# Side-chain recognition in a minibinder for a Streptomyces CPCC domain protein

The target is a cysteine-rich CPCC domain-containing protein from Streptomyces.

Target sequence: MRSVEDEDVCRVCGYTDGSQFFEDTWPTHIICDCCGWESGTQALGLEGTREYRGLWLGQGAEWFSRGARPKDRDVLEQVRNIPAHSR

Starting binder sequence: NKALKKEVKRKTKLFERNIEKHIDRAKFLVKQAKSKEEKEAIKASSLFKMGVILFRLFKFYVKKTGDVKAALKKVIKLLKYVLKVLASLN

In silico complex, binder last:
């Protein structure tokens, strides 16, 4: 039950800045800085999440947002944070 | 206390940043839209999502500070900004 309240990791790419993508099971509609995924609108469900991830990876796992890119970005380490249920 | 003020300031900036991300995407989508109906739907959808974010900011700010007046002031200022920007998109 609390796992959704603690879901502050992007289901697509594993990025986090501490913002919650879901709160009390509801999407928050925040947009991931790394891959551009929005909770609640884009790629709902596991199949949609995997499809968005495939597109993002296929484009080179590019950083989406301006001005927030981590200096020591390691995509392979980051994707290890993807919630088990969204892999 | 100092730790609480830092957390409130940091989280508030995250909410504000997500508002800006929604505005940036709304600008892009409106520019690509082919009809007035599509443009208005994009604005309405964007306003709804930013409204959810602003409501969450309000709840968070009140929960952490107990200061309803300051929370309202911040949320209303952001809402006015959002409405002004969305109205300017054509």
């Amino acid at each position: 039950m609390r796992s959704v309240e603690d879901e502050d990791v992007c289901r697509v790419c594993g990025y986090t800045d501490g913002s919650q993508f879901f709160e009390d099971t509801w999407p928050t509609h925040i947009i991931c800085d790394c891959c551009g995924w929005e909770s609640g609108t884009q790629a709902l469900g596991l199949e949609g999440t995997r499809e968005y991830r495939g597109l993002w990876l296929g484009q080179g796992a590019e950083w989406f947002s301006r001005g927030a890119r981590p200096k020591d970005r390691d995509v392979l380490e980051q994707v290890r944070n993807i919630p088990a249920h969204s892999r | 206390n100092k730790a609480l003020k830092k957390e409130v300031k940091r989280k508030t900036k995250l909410f504000e940043r997500n508002i800006e991300k929604h505005i940036d995407r709304a600008k892009f989508l409106v520019k690509q839209a082919k009809s007035k109906e599509e443009k208005e739907a994009i604005k309405a959808s964007s306003l709804f999502k930013m409204g959810v974010i602003l409501f969450r900011l309000f709840k968070f700010y009140v929960k952490k500070t107990g200061d309803v007046k300051a929370a309202l002031k911040k949320v209303i200022k952001l809402l006015k900004y959002v409405l002004k920007v969305l109205a300017s998109l054509n």

Every structure and binding outcome described here comes from computation rather than experiment.

1. N18Q in the binder is expected to leave affinity for the target essentially intact. Asn18, in the binder's first helix, packs against the target's Ile30 and hydrogen-bonds to the backbone of Ile31, both strand residues. Glutamine keeps these contacts and also packs on Ile31, which suggests that the site accepts an amide one methylene longer. The starting design remains the incumbent, the best design so far.

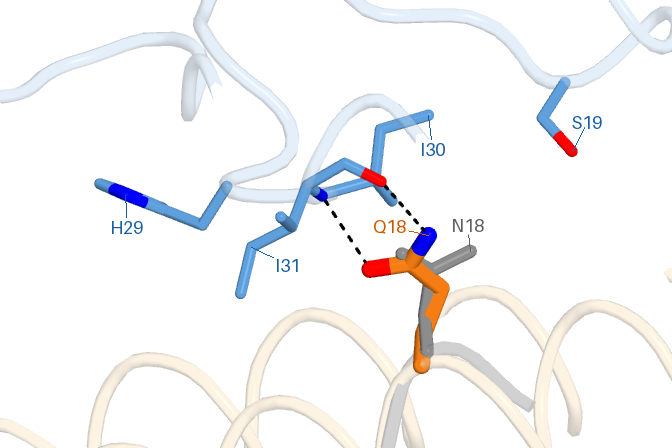
N18Q near the target's His29, Ile30 and Ile31, with the old side chain in gray, the new in orange and target residues in blue. Only one of the repeated predictions is pictured each time, with dashes for its possible hydrogen bonds; only those that persist from model to model count as bonds in the text.

2. Applied to this binder, K21E is predicted to be detrimental to binding. Lys21, in the first helix, packs on the target's Ile31 and Asp33, hydrogen-bonds to the Ile31 backbone and forms a salt bridge with Asp33. Glutamate only grazes Ile31 and the loop from Phe64 to Arg66. The likely cost is the lost contacts and a negative charge brought near Asp33, which new contacts from the binder's Arg10, Leu14 and Asn18 do not repay. The edit is dropped.

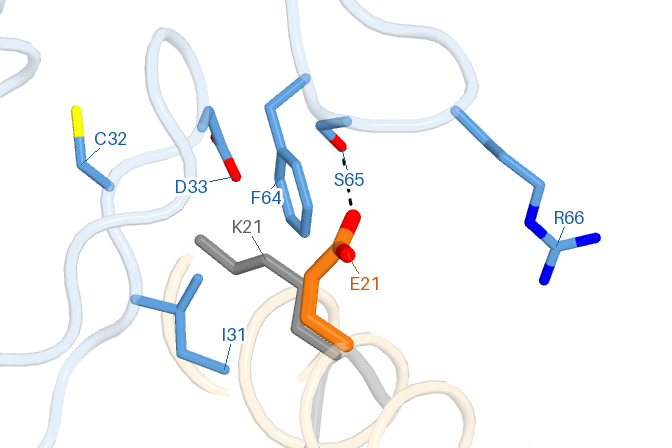
K21E beside the target's Ile31, Asp33 and Phe64 to Arg66.

3. R17L/K59H gives a worse predicted binder. Arg17 in the first helix forms a salt bridge with the target's Asp33, and Lys59 in the second forms one with Glu23. Neither leucine nor histidine keeps a steady contact. Removing two positive charges that face acidic loops plausibly explains the result, though their shares cannot be separated. The incumbent stands.

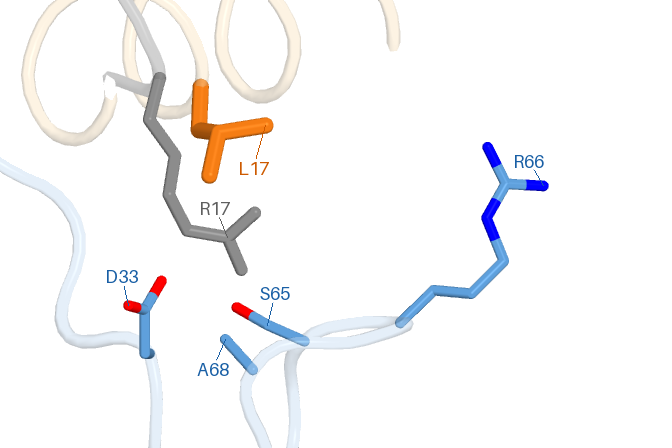
R17L with the target's Asp33, Ser65, Arg66 and Ala68.

4. After V52Q, the binder is expected to show near parity in affinity with the incumbent. Val52, in the second helix, packs against the target's His29, whereas glutamine hydrogen-bonds to it. An imidazole ring can serve either kind of partner, so the exchange may be roughly even. Valine stays in the incumbent.

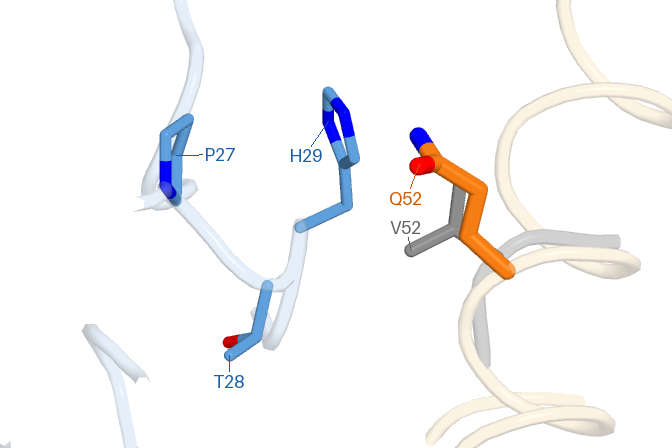
V52Q beside the target's Pro27, Thr28 and His29.

5. H22N in the binder is expected to leave affinity about where it was. His22, in the first helix, hydrogen-bonds to the backbone of the target's His29 and packs on Ile31. Asparagine preserves the bond but not the packing. Nearby, the binder's Arg25 gains contacts with the target's Ile31 and Gly36, and Asn18 trades its bond to Ile31 for one to Ser19. The backbone bond may matter more than the ring that supplies it. The edit is not kept.

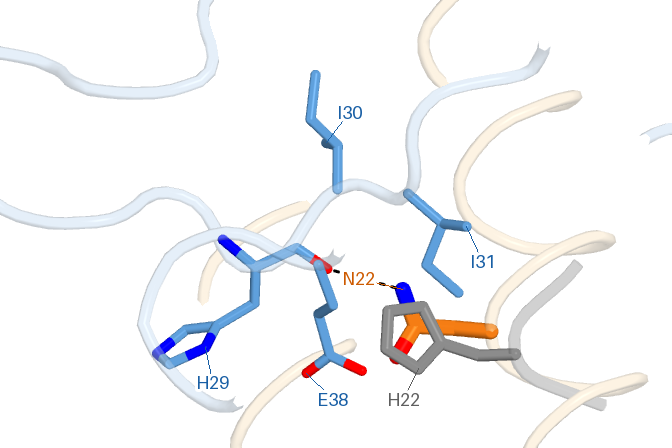
H22N along the target's His29, Ile30, Ile31 and Glu38.

6. K6R/K21M is predicted to be beneficial for binding the target. Position 6, early in the first helix, makes no steady contact as either residue. Met21 gives up the lysine's salt bridge and backbone hydrogen bond, and packs on the target's Ile31, Phe64 and Ser65. A flexible nonpolar chain seems well suited to this partly hydrophobic patch, although the pairing leaves its contribution unproven. The binder's Arg10 and Leu14 also engage the target's Asp17, but they did so in variants 2 and 3 as well. This variant becomes the incumbent.

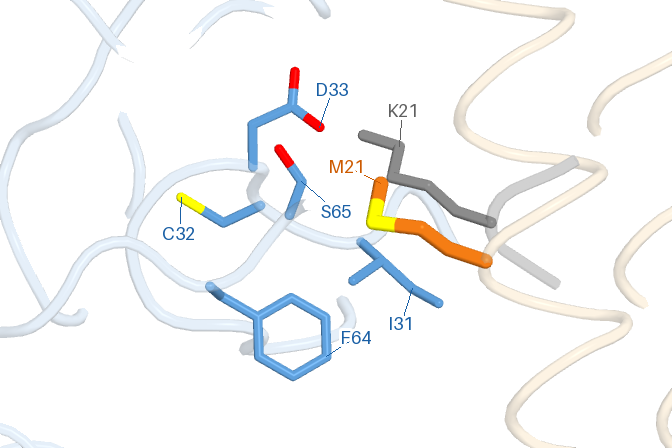
K21M with the target's Ile31, Asp33, Phe64 and Ser65.

7. L14V/K49R yields a binder predicted to be worse. Valine at position 14 of the first helix still packs on the target's Asp17, as leucine does. Lys49, in the second helix, packs on the target's His29 and Glu38, forms a salt bridge with Glu38 and hydrogen-bonds to Thr41. Arginine keeps the bridge and the His29 contact but loses the rest. The bond from the binder's Arg25 to Gly36 and the bridge from Lys59 to Glu23 also lapse. The broader guanidinium may fit less well, but the valine could share the blame. Neither edit is retained.

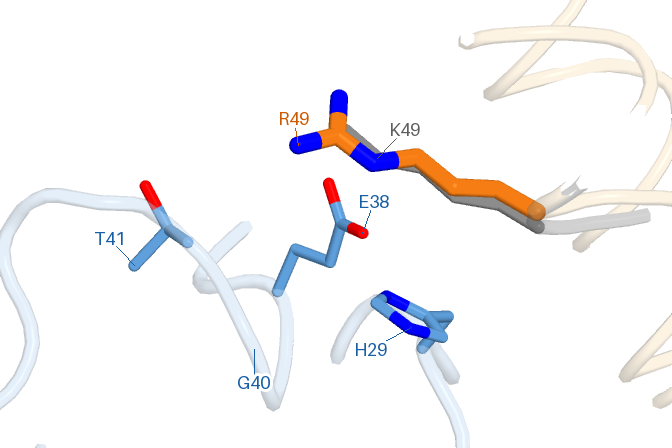
K49R among the target's His29, Glu38 and Thr41.

8. After L14Q, the binder's predicted affinity is about level with the incumbent's. Leucine packs on the target's Asp17, while glutamine hydrogen-bonds to that loop residue's backbone. One modest contact replaces another, so this position apparently need not be hydrophobic. Leucine is kept.

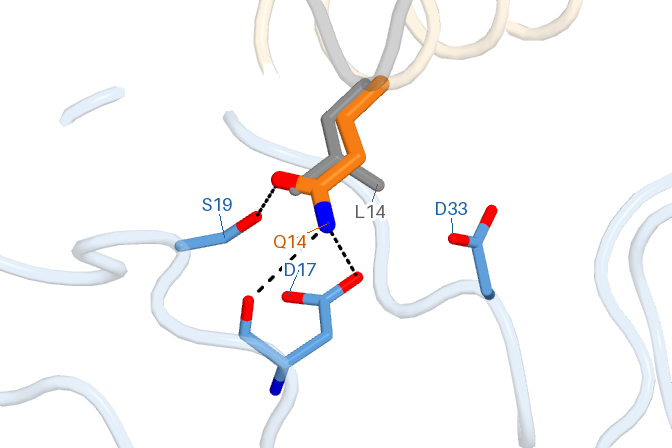
L14Q near the target's Asp17, Ser19 and Asp33.

9. K11R in the binder is expected to raise affinity for the target. Lys11, in the first helix, scarcely reaches the target's Gly18. Arginine packs against this loop residue and hydrogen-bonds to its backbone. The charge is unchanged, so the gain probably comes from the longer reach and extra donors of the guanidinium, which can approach closely where glycine leaves the backbone exposed. The edit joins the incumbent.

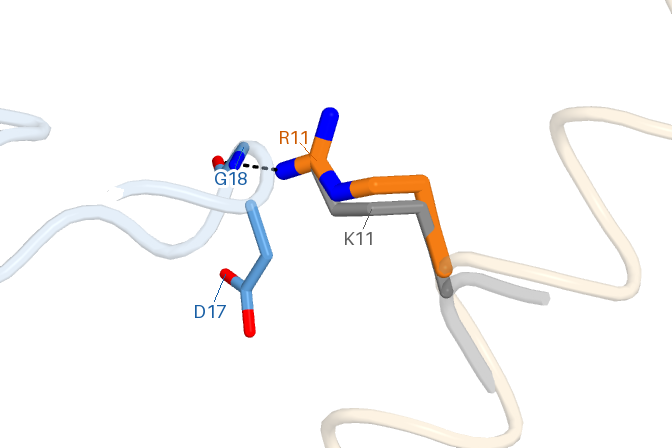
K11R beside the target's Asp17 and Gly18.

10. Applied to this binder, L29Q/V52Q is predicted to improve binding. Position 29 of the first helix has no steady target contact before or after. Val52, which in this incumbent packs on the target's Thr28, becomes a glutamine that only brushes His29, and the bridge from the binder's Lys59 to Glu23 disappears. The contacts do not explain the gain, and V52Q alone was about neutral in an earlier background. Both edits are carried forward.

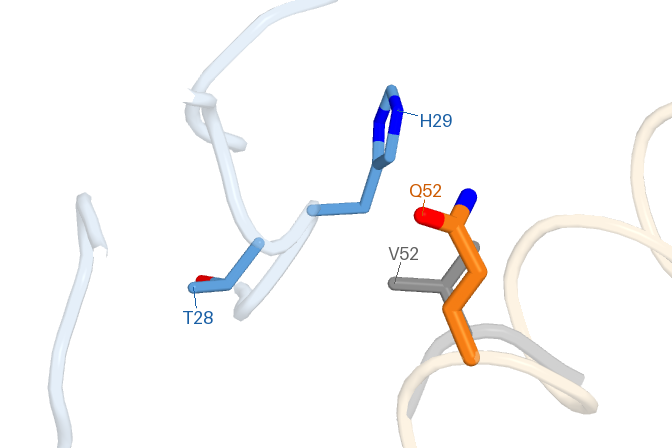
V52Q next to the target's Thr28 and His29.

11. L14D/I53L makes for a worse binder in the prediction. Aspartate replaces leucine's packing with a negative charge close to the target's Asp17 and Asp33, and the binder's Arg11 stops packing on Gly18. In the second helix, Leu53 keeps the isoleucine's contact with the target's Ile30 and adds one with His29. Repulsion at position 14 is the likelier cause, though neither edit is tested alone. Both are discarded.

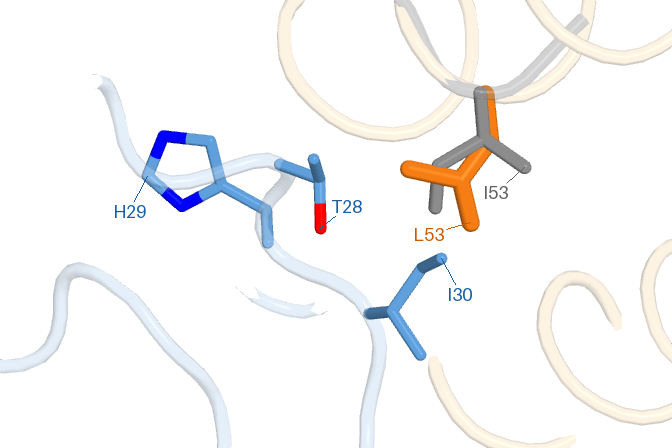
I53L against the target's Thr28, His29 and Ile30.

12. After N18D/R25H, the binder is expected to show a large loss in affinity relative to the incumbent. Asn18 holds the target's Ile30 and Ile31. Arg25, further along the first helix, packs on Ile31, hydrogen-bonds to the Gly36 backbone and forms a salt bridge with Glu38. The variant cannot be placed on the target with confidence, so its contacts are unknown. Aspartate lacks the amide's hydrogen-bond donor, and histidine lacks arginine's reach and dependable charge; either could matter. The incumbent is unchanged.

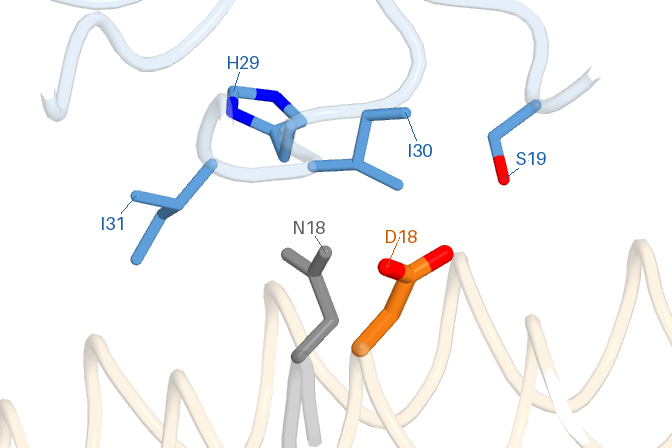
N18D with the target's Ser19, His29, Ile30 and Ile31.

13. L14F in the binder is expected to lower affinity for the target. Phenylalanine packs on the target's Ser19 and Ile30 in place of Asp17. The binder's Arg10 loses its bond to the Asp17 backbone, and Arg11 leaves Gly18 for a salt bridge with Asp17 and a hydrogen bond to Ser19. The bulky ring seems to disturb the arginines' hold on the loop backbone, and their new arrangement does not compensate. Leucine remains.

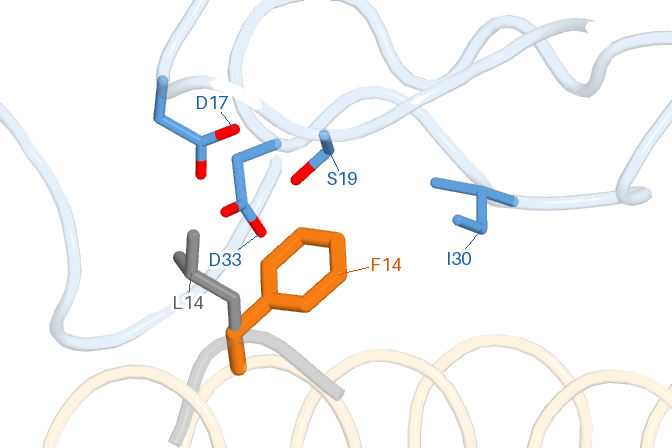
L14F among the target's Asp17, Ser19, Ile30 and Asp33.

14. Applied to this binder, D24Y is predicted to weaken binding. Asp24, in the first helix, forms a salt bridge with Arg66 in a target loop, whereas tyrosine finds no steady partner. Although much of the site is acidic, this spot appears to reward a negative charge on the binder. Aspartate is retained.

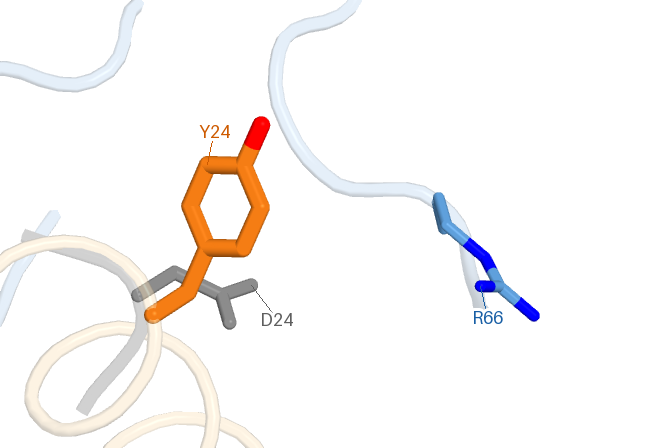
D24Y opposite the target's Arg66.

15. M21Q is modelled as a worse binder. Met21 in the incumbent packs on the target's Ile31, Asp33, Phe64 and Ser65. Glutamine keeps the Ile31 contact and hydrogen-bonds to Asp33, but lets go of Phe64 and Ser65. The two side chains are similar in length, so this single edit supports the inference that nonpolar packing is worth more here than a polar bond. Methionine stays.

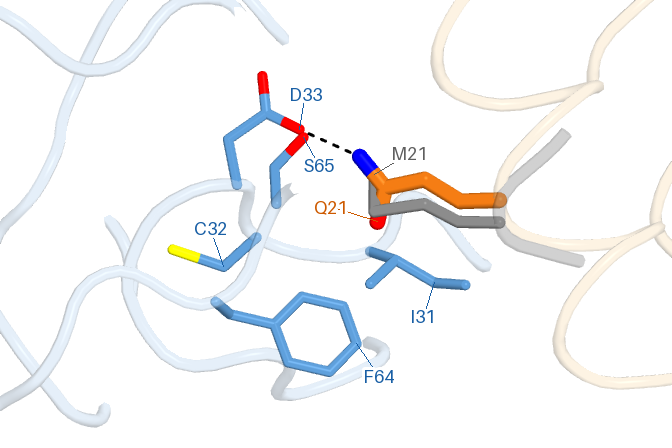
M21Q with the target's Ile31, Asp33, Phe64 and Ser65.

16. After R11S/K49Q, the binder is predicted to fall far below the incumbent in affinity. Serine loses the arginine's hold on the target's Gly18. Gln49 keeps the lysine's contacts with the target's His29 and Thr41 but cannot form the salt bridge with Glu38, and the binder's Arg25 loses Ile31 and Gly36. Contacts gained by its Gln52 and Lys59 do not make up the difference. Weakening two separate anchors probably accounts for the size of the loss. Neither edit is adopted.

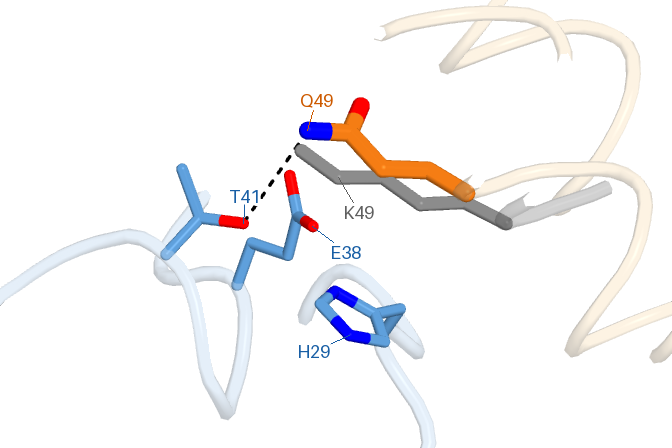
K49Q among the target's His29, Glu38 and Thr41.

17. M21F/R25Y in the binder is expected to lower affinity sharply. Phenylalanine packs on the same four target residues as methionine. Tyrosine gives up Arg25's packing on Ile31, its bond to Gly36 and its bridge to Glu38, making only glancing contact with the target's Glu38 and Gln42. The bridge from the binder's Asp24 to Arg66 also breaks. Suspicion falls mainly on the loss of Arg25, although the rigid ring at position 21 may contribute. The incumbent is kept.

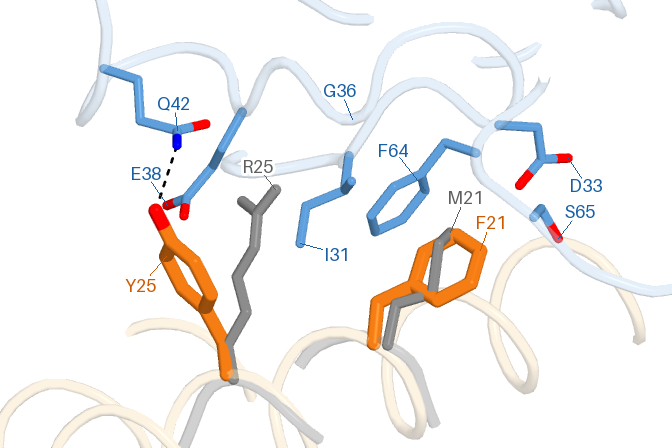
M21F and R25Y facing the target's Ile31, Asp33, Gly36, Glu38, Phe64 and Ser65.

18. Applied to this binder, N18F is predicted to be severely detrimental to binding. Phenylalanine packs on the target's Ser19 and Ile30, but loses the asparagine's packing and backbone hydrogen bond at Ile31. The binder's Arg10 and Arg11 also release the target's Asp17 and Gly18. Since glutamine was tolerated, the site seems to need a slim polar side chain, and an aromatic ring may push the helix off the neighboring loop. The edit is rejected.

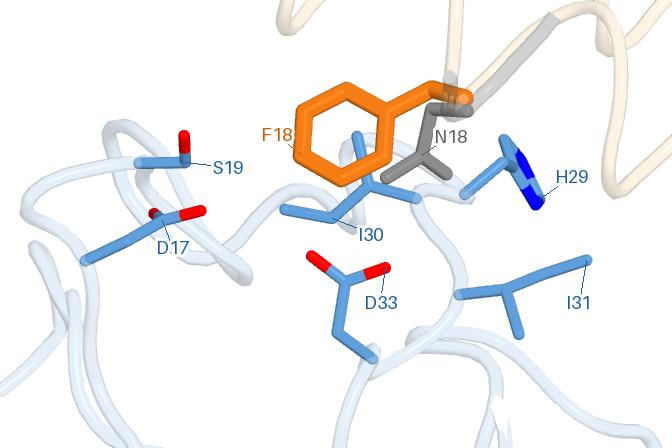
N18F near the target's Asp17, Ser19, Ile30 and Ile31.

The best design overall is variant 10, which carries K6R/K11R/K21M/L29Q/V52Q. It is predicted to bind far better than the starting design, and its interface is modelled with confidence.

Final binder sequence: NKALKREVKRRTKLFERNIEMHIDRAKFQVKQAKSKEEKEAIKASSLFKMGQILFRLFKFYVKKTGDVKAALKKVIKLLKYVLKVLASLN

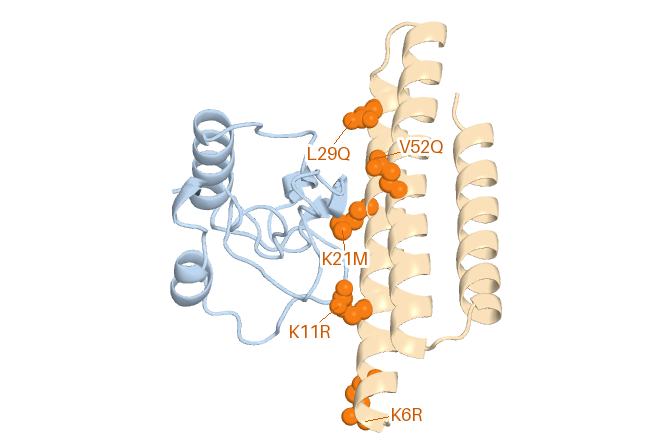
The final complex, with the target in pale blue, the binder in pale orange and side chains that differ from the start as orange spheres.

The predictions favor a binder whose first helix meets the target's His29 to Ile31 strand with polar side chains that bond to its backbone: an amide at position 18, and histidine or asparagine at 22. Beside them, methionine is preferred at 21, packing on the target's Ile31, Phe64 and Ser65, while the binder's Ile53 rests on Ile30. Arginines at 10 and 11 hold the backbone of the target's Asp17 and Gly18, with leucine or glutamine nearby at 14.

Around this center, the predictions favor complementary charge. The binder's Arg17 pairs with the target's Asp33, Arg25 and Lys49 with Glu38, Arg56 with Glu23, and Asp24 with Arg66. The case for Arg17, Arg25 and Lys49 rests on paired edits, and that for Arg10 and Arg56 on modelled contacts alone. The predictions argue against aromatic rings at 14, 18 and 24, glutamate or glutamine at 21 and, less directly, aspartate at 14 or 18 and any replacement of Arg25 that gives up its reach and charge.